# A two-helix interface on a cold shock protein

The target is a CspA-family cold shock protein from Tardiphaga: MSDNLTNDGTVFIDGIQAGPVFYWLTLVEETGSVIAEGCISASEELMLRIAASEQVKLQLDEGPTFSLEIEGGASGTRWIRLSKL

The starting design is a 70-residue minibinder: MSLVELLKEIRKTLDNGHDEVANILFEAAKKKREEGDPDLDIVDEIADVFMTSYRDLRRVINKKIKELEQ

The site is a surface of strands bordered by loops. The binder's first helix lies against target Trp24, Glu37 and Trp79, while its second runs from target Gly73 past Thr77 and Phe22 to Thr6 and Asp8. All structures here are computer models, and all effects on binding are predicted from them rather than measured. Each candidate carries one mutation and is compared with the parent, the best design so far.

## The center and its aromatic surroundings

Valine in place of binder Met51 comes out ahead in the prediction. Methionine touches target Phe22, Trp24, Cys39 and Thr77, and valine keeps all but Trp24. Binder Asp48 gains contact with target Ala74 and Gly76, and binder Thr52 forms a hydrogen bond to target Thr77. The shorter side chain may let the helix settle closer. This candidate becomes the parent.

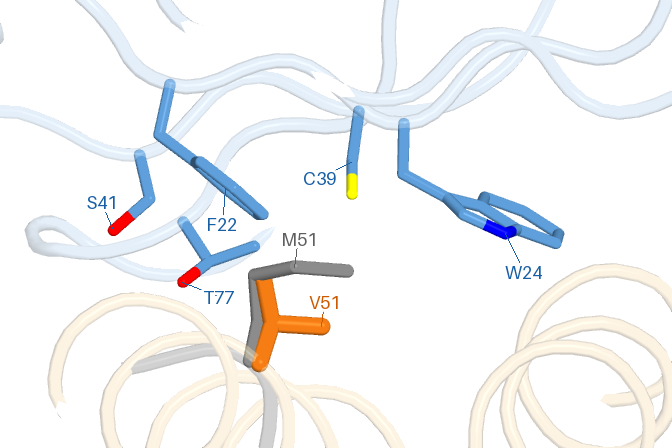
Valine (new, orange) in place of binder Met51 (old, gray), with target Phe22, Trp24, Cys39 and Thr77 in blue. Each close-up shows one of several predicted models, with close polar atoms joined by dashes; a bond that most other predictions lack is treated as absent in the text.

Glutamate in place of binder Asp19 is expected to hurt greatly. Aspartate hydrogen-bonds to target Ser2 and Trp24. Glutamate keeps the Ser2 bond but merely rests against Trp24, which also loses contact with binder Asn23. Since the charge is unchanged, the extra length probably spoils the geometry.

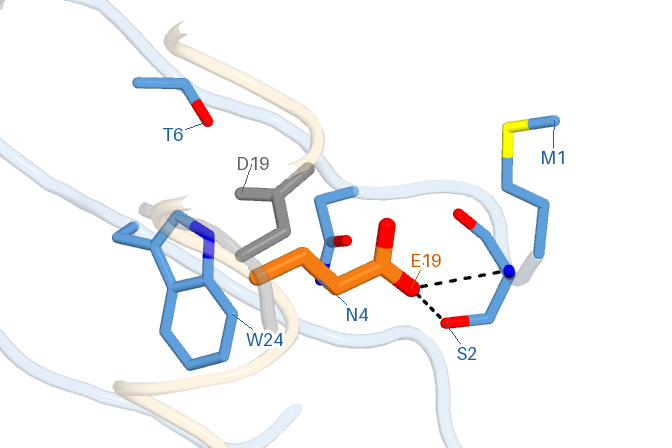
Glutamate in place of binder Asp19, beside target Ser2, Asn4 and Trp24.

Tyrosine in place of binder Phe26 leaves the prediction about level. Both rings lie against target Glu37 and Trp79, and the new hydroxyl bonds to Glu37. That bond may only repay the cost of taking both groups away from water. The parent stays.

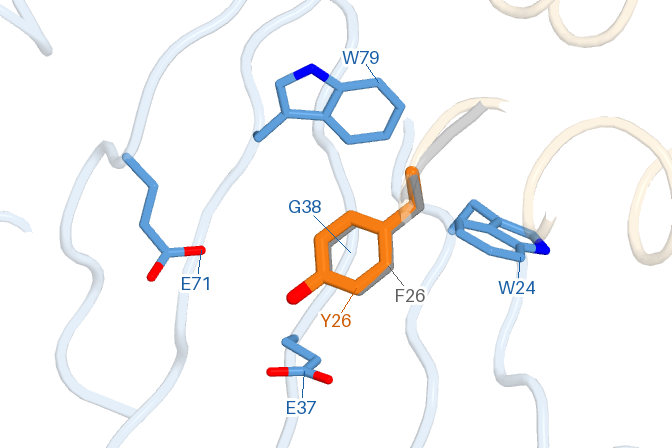
Tyrosine in place of binder Phe26, near target Trp24, Glu37 and Trp79.

Alanine in place of binder Arg55 makes little predicted difference and is not kept. The hydrogen bond to target Ser41 disappears, while contact with target Phe22 survives. Either that bond is worth little, or new backbone-mediated bonds between binder Asp48 and target Gly76 and Thr77 compensate.

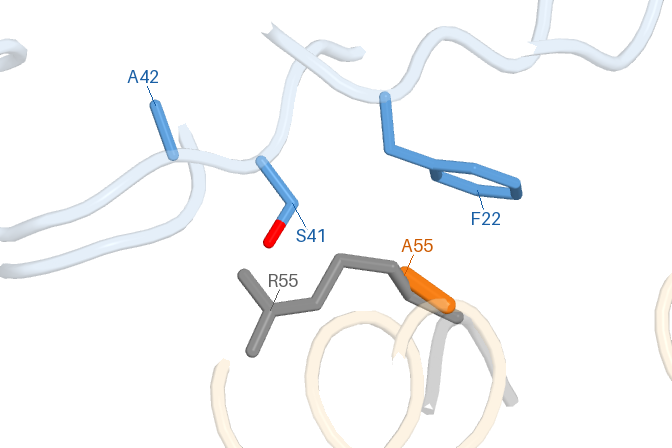
Alanine in place of binder Arg55, with target Phe22, Ser41 and Ala42.

With tyrosine in place of binder Ala22, the candidate falls far behind in the prediction. Alanine touches only target Trp24, whereas tyrosine also reaches Gly38, Cys39 and Trp79. However, Trp24 loses its hydrogen bond to binder Asp19 and its contact with binder Asn23. The bulky ring seems to gain its contacts by disturbing those of its neighbors.

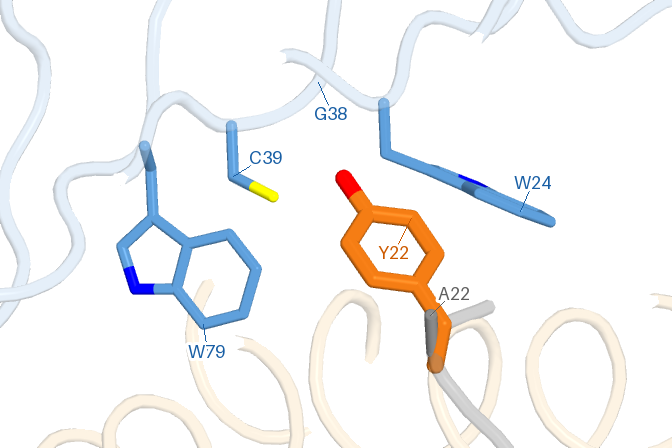
Tyrosine in place of binder Ala22, among target Trp24, Gly38, Cys39 and Trp79.

Histidine in place of binder Phe26 is expected to help. The smaller, more polar ring still meets target Glu37 and Trp79. Binder Leu25 now reaches Trp79 and binder Lys30 forms a salt bridge with Glu37, although binder Glu27 brings a like charge near that acid. The benefit plausibly comes from this closer fit around the ring. The new parent carries Val51 and His26.

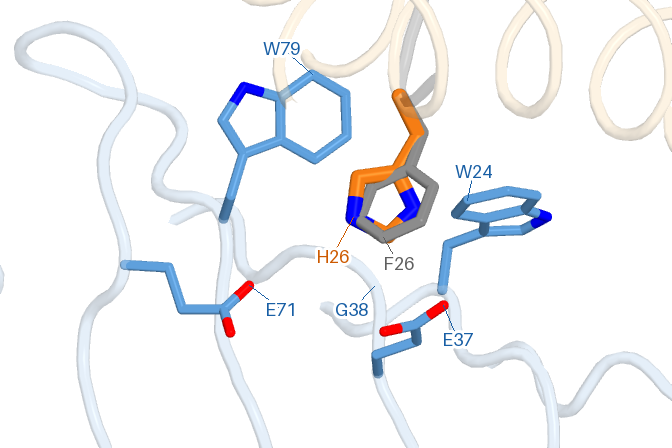
Histidine in place of binder Phe26, near target Trp24, Glu37 and Trp79.

## Target Trp79 and the glycine-rich loop

Tyrosine in place of binder Asp48 comes out behind in the prediction. Aspartate hydrogen-bonds to both the backbone and side chain of target Thr77. Tyrosine lies along target Ser75, Gly76 and Thr77 without those bonds, and binder Val51 loses touch with target Phe22. Surface contact appears to be a poor substitute for this polar anchor.

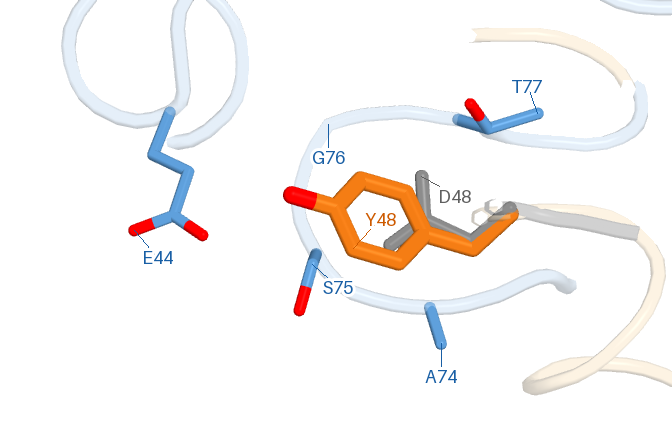
Tyrosine in place of binder Asp48, beside target Ser75, Gly76 and Thr77.

Glutamine in place of binder Asp44 is expected to hurt badly. In the parent, aspartate sits against target Gly73 and hydrogen-bonds to target Trp79. The candidate cannot be placed reliably on the target, so there are no trustworthy new contacts to explain the loss.

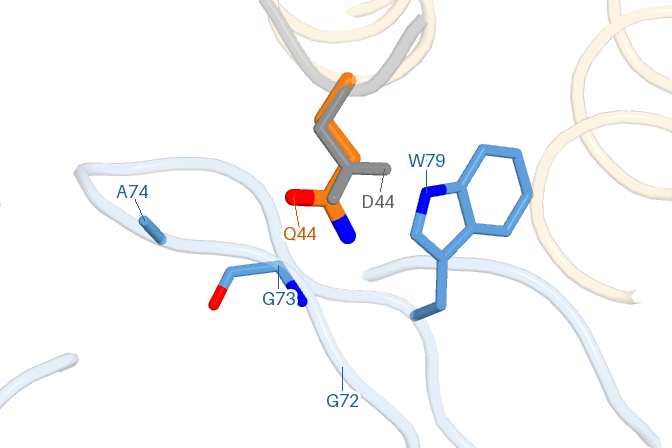
Glutamine in place of binder Asp44, with target Gly72, Gly73, Ala74 and Trp79.

Serine in place of binder Ala29 is predicted to be roughly neutral. It preserves alanine's contact with target Trp79 and adds a hydrogen bond, perhaps redundant because binder Asp44 already offers the indole a partner. Alanine stays.

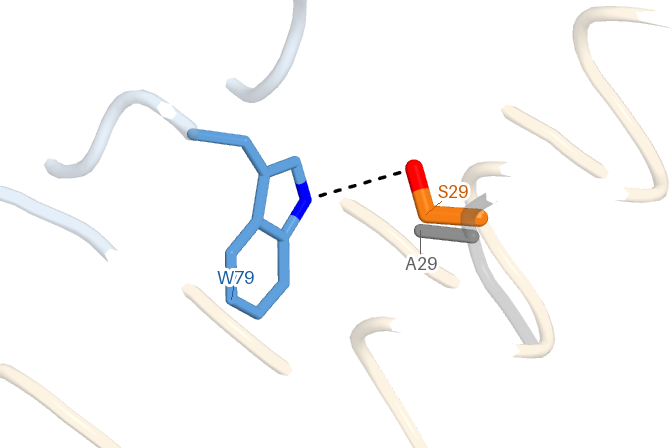
Serine in place of binder Ala29, beside target Trp79.

Glutamine in place of binder Leu25 puts the candidate far behind in the prediction. Leucine rests against target Trp79, but with glutamine the modelled arrangement is too uncertain to interpret. One possibility is that a polar amide is costly in this nonpolar position.

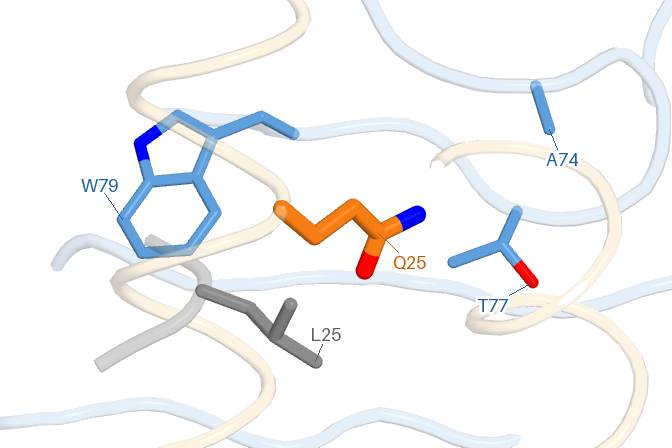
Glutamine in place of binder Leu25, near target Ala74, Thr77 and Trp79.

Serine in place of binder Asp48 is expected to hurt. It only grazes target Ala74, Gly76 and Thr77, and aspartate's hydrogen bonds are gone. Both a larger and a smaller residue now trail the parent, which suggests that the carboxylate's bonding to Thr77 is what matters.

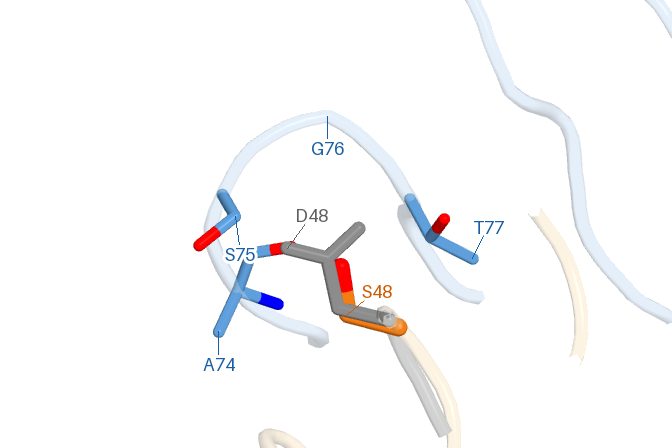
Serine in place of binder Asp48, beside target Ala74, Gly76 and Thr77.

With asparagine in place of binder Asp44, the prediction hardly moves. The amide matches aspartate's length and keeps both the contact with target Gly73 and the hydrogen bond to target Trp79. Set beside glutamine, this suggests that reach matters more than charge. The parent retains aspartate.

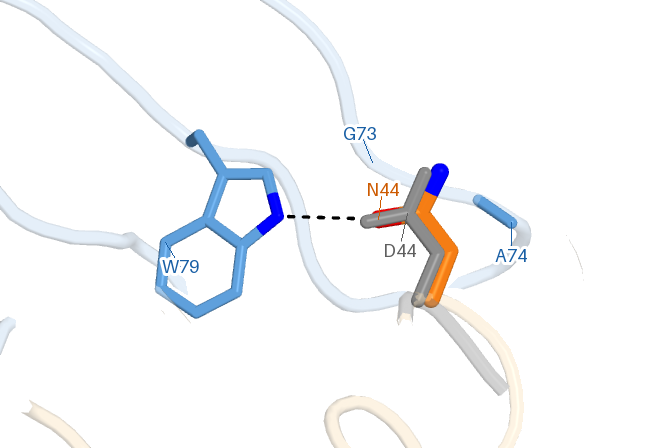
Asparagine in place of binder Asp44, with target Gly73, Ala74 and Trp79.

## The edge at target Thr6

Threonine in place of binder Arg58 comes out far behind in the prediction. Arginine lies against target Thr6 and Phe22, whereas threonine only brushes Phe22. Binder Thr52 also loses its bond to target Thr77. The short, branched side chain probably cannot span the gap.

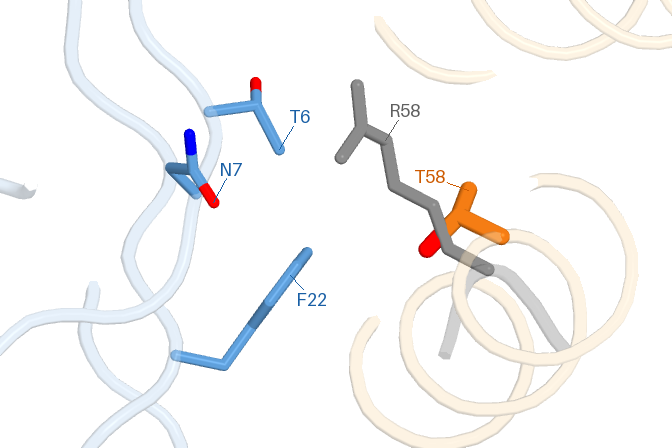
Threonine in place of binder Arg58, near target Thr6, Asn7 and Phe22.

Lysine in place of binder Arg58 is expected to hurt. It preserves the charge but scarcely reaches target Thr6, which also loses contact with binder Tyr54. Positive charge alone seems insufficient, and arginine's length and flat guanidinium group may supply the needed surface.

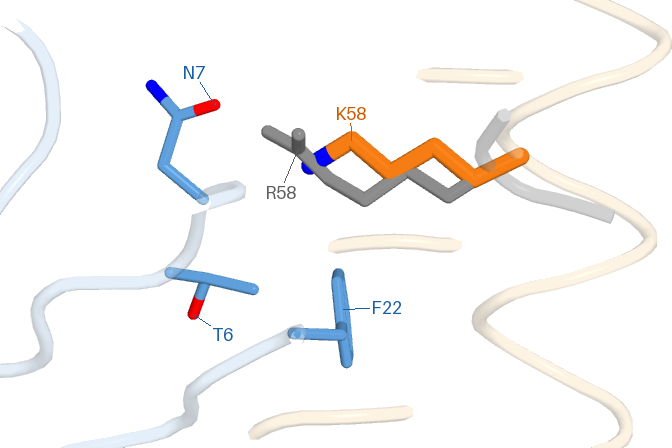
Lysine in place of binder Arg58, near target Thr6, Asn7 and Phe22.

## Around the target's tryptophans

Threonine in place of binder Ala29 comes out about even in the prediction and is not adopted. Like alanine, it touches target Trp79, while the bond from binder Thr52 to target Thr77 lapses. This position apparently accepts several small side chains.

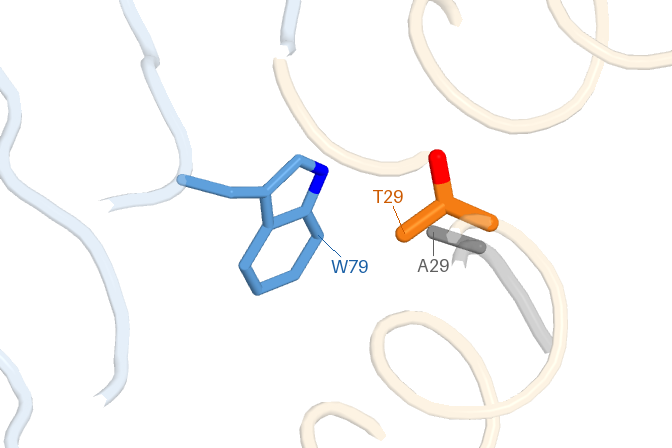
Threonine in place of binder Ala29, beside target Trp79.

Alanine in place of binder Leu25 is expected neither to help nor to hurt. Even a methyl group maintains contact with target Trp79, so glutamine's difficulty more likely reflects polarity than the loss of leucine's shape. The bond between binder Thr52 and target Thr77 again disappears at no evident cost. Leucine stays.

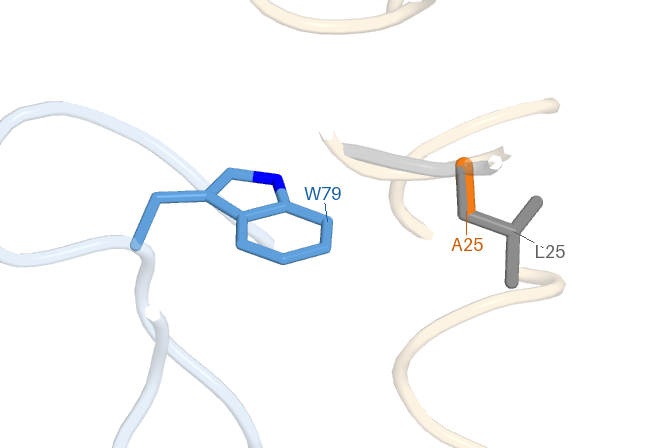
Alanine in place of binder Leu25, beside target Trp79.

With tyrosine in place of binder Asp19, the candidate falls behind in the prediction. The ring touches target Met1, Asn4 and Trp24 but gives up the hydrogen bonds to Ser2 and Trp24, and binder Asn23 leaves the indole. Glutamate shares these losses at Trp24, which makes them a likely cause.

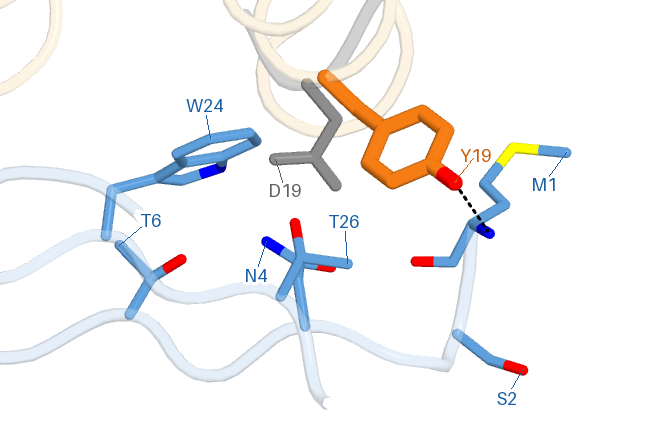
Tyrosine in place of binder Asp19, with target Met1, Ser2, Asn4 and Trp24.

Phenylalanine in place of binder His18 comes out ahead in the prediction. Histidine touches only target Trp24, while phenylalanine spans Trp24 and Phe22. A nonpolar ring plausibly suits this aromatic patch well enough to offset the contacts lost between binder Tyr54 and target Thr6, and between binder Arg58 and target Phe22. The mutation joins the parent.

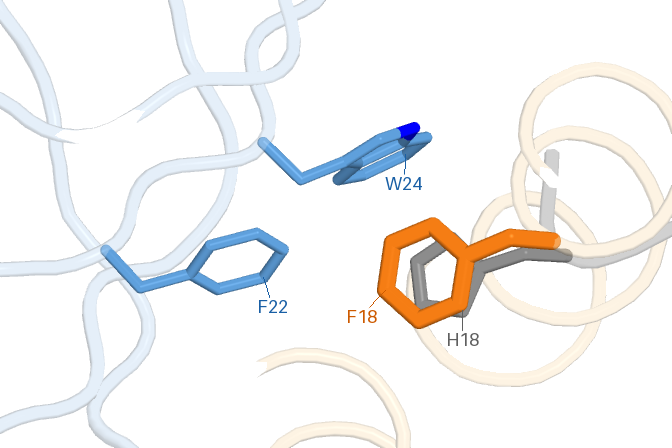
Phenylalanine in place of binder His18, beside target Phe22 and Trp24.

On this parent, glutamine in place of binder Asp44 is expected to hurt greatly. It keeps aspartate's contact with target Gly73 and its hydrogen bond to target Trp79, so its own contacts do not explain the result. Binder Asp48, however, loses touch with target Ala74 and Gly76, hinting that the longer side chain holds the helix away from the loop. The parent stands.

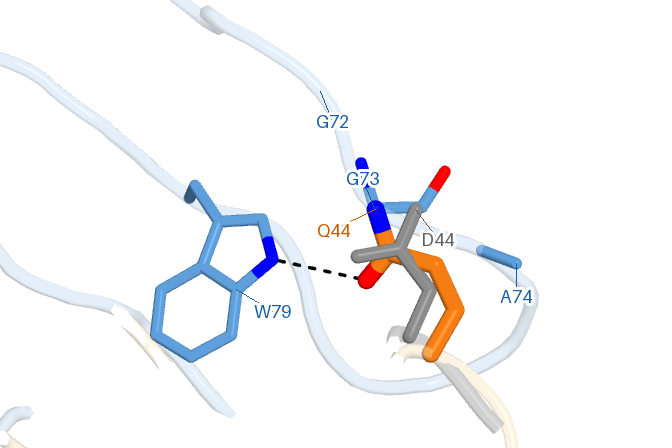
Glutamine in place of binder Asp44, near target Gly72, Gly73, Ala74 and Trp79.

## The whole interface

The best design combines the binder mutations to Phe18, His26 and Val51. Its interface is modelled with confidence, and it comes out far ahead of the starting design in the prediction.

Its sequence is: MSLVELLKEIRKTLDNGFDEVANILHEAAKKKREEGDPDLDIVDEIADVFVTSYRDLRRVINKKIKELEQ

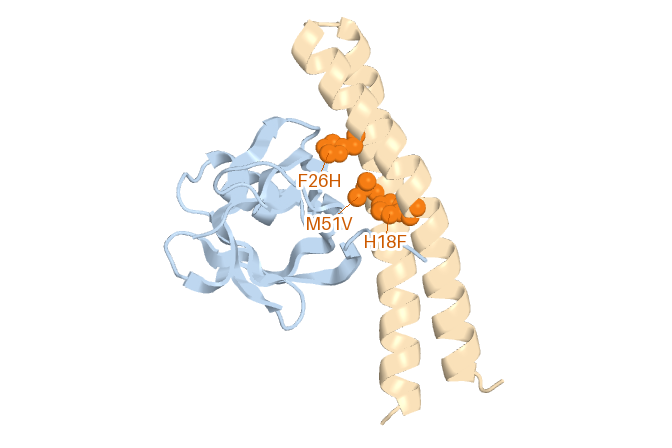
The final complex, with the target in pale blue, the binder in pale orange and the side chains that differ from the start as orange spheres.

The predictions favor a binder that covers target Phe22, Trp24 and Trp79 without crowding them. On the binder, this means a nonpolar aromatic ring at 18, a small residue at 22, histidine rather than a larger ring at 26, and a compact hydrophobic side chain at 51. Position 25 accepts nonpolar leucine or alanine, position 29 accepts alanine, serine or threonine, and position 55 can do without its arginine.

Around this center, the predictions favor polar side chains of the proper reach: binder Asp19 for target Ser2 and Trp24, aspartate or asparagine at binder position 44 for target Trp79, binder Asp48 for target Thr77, and binder Arg58 for target Thr6. They disfavor lengthening the binder's side chains at 19 or 44, shortening the one at 58, adding a bulky ring at 22 or glutamine at 25, and surrendering the hydrogen bonds at 48. An added contact or hydrogen bond is not by itself a predicted gain, so each mutation is best judged together with what happens to its neighbors.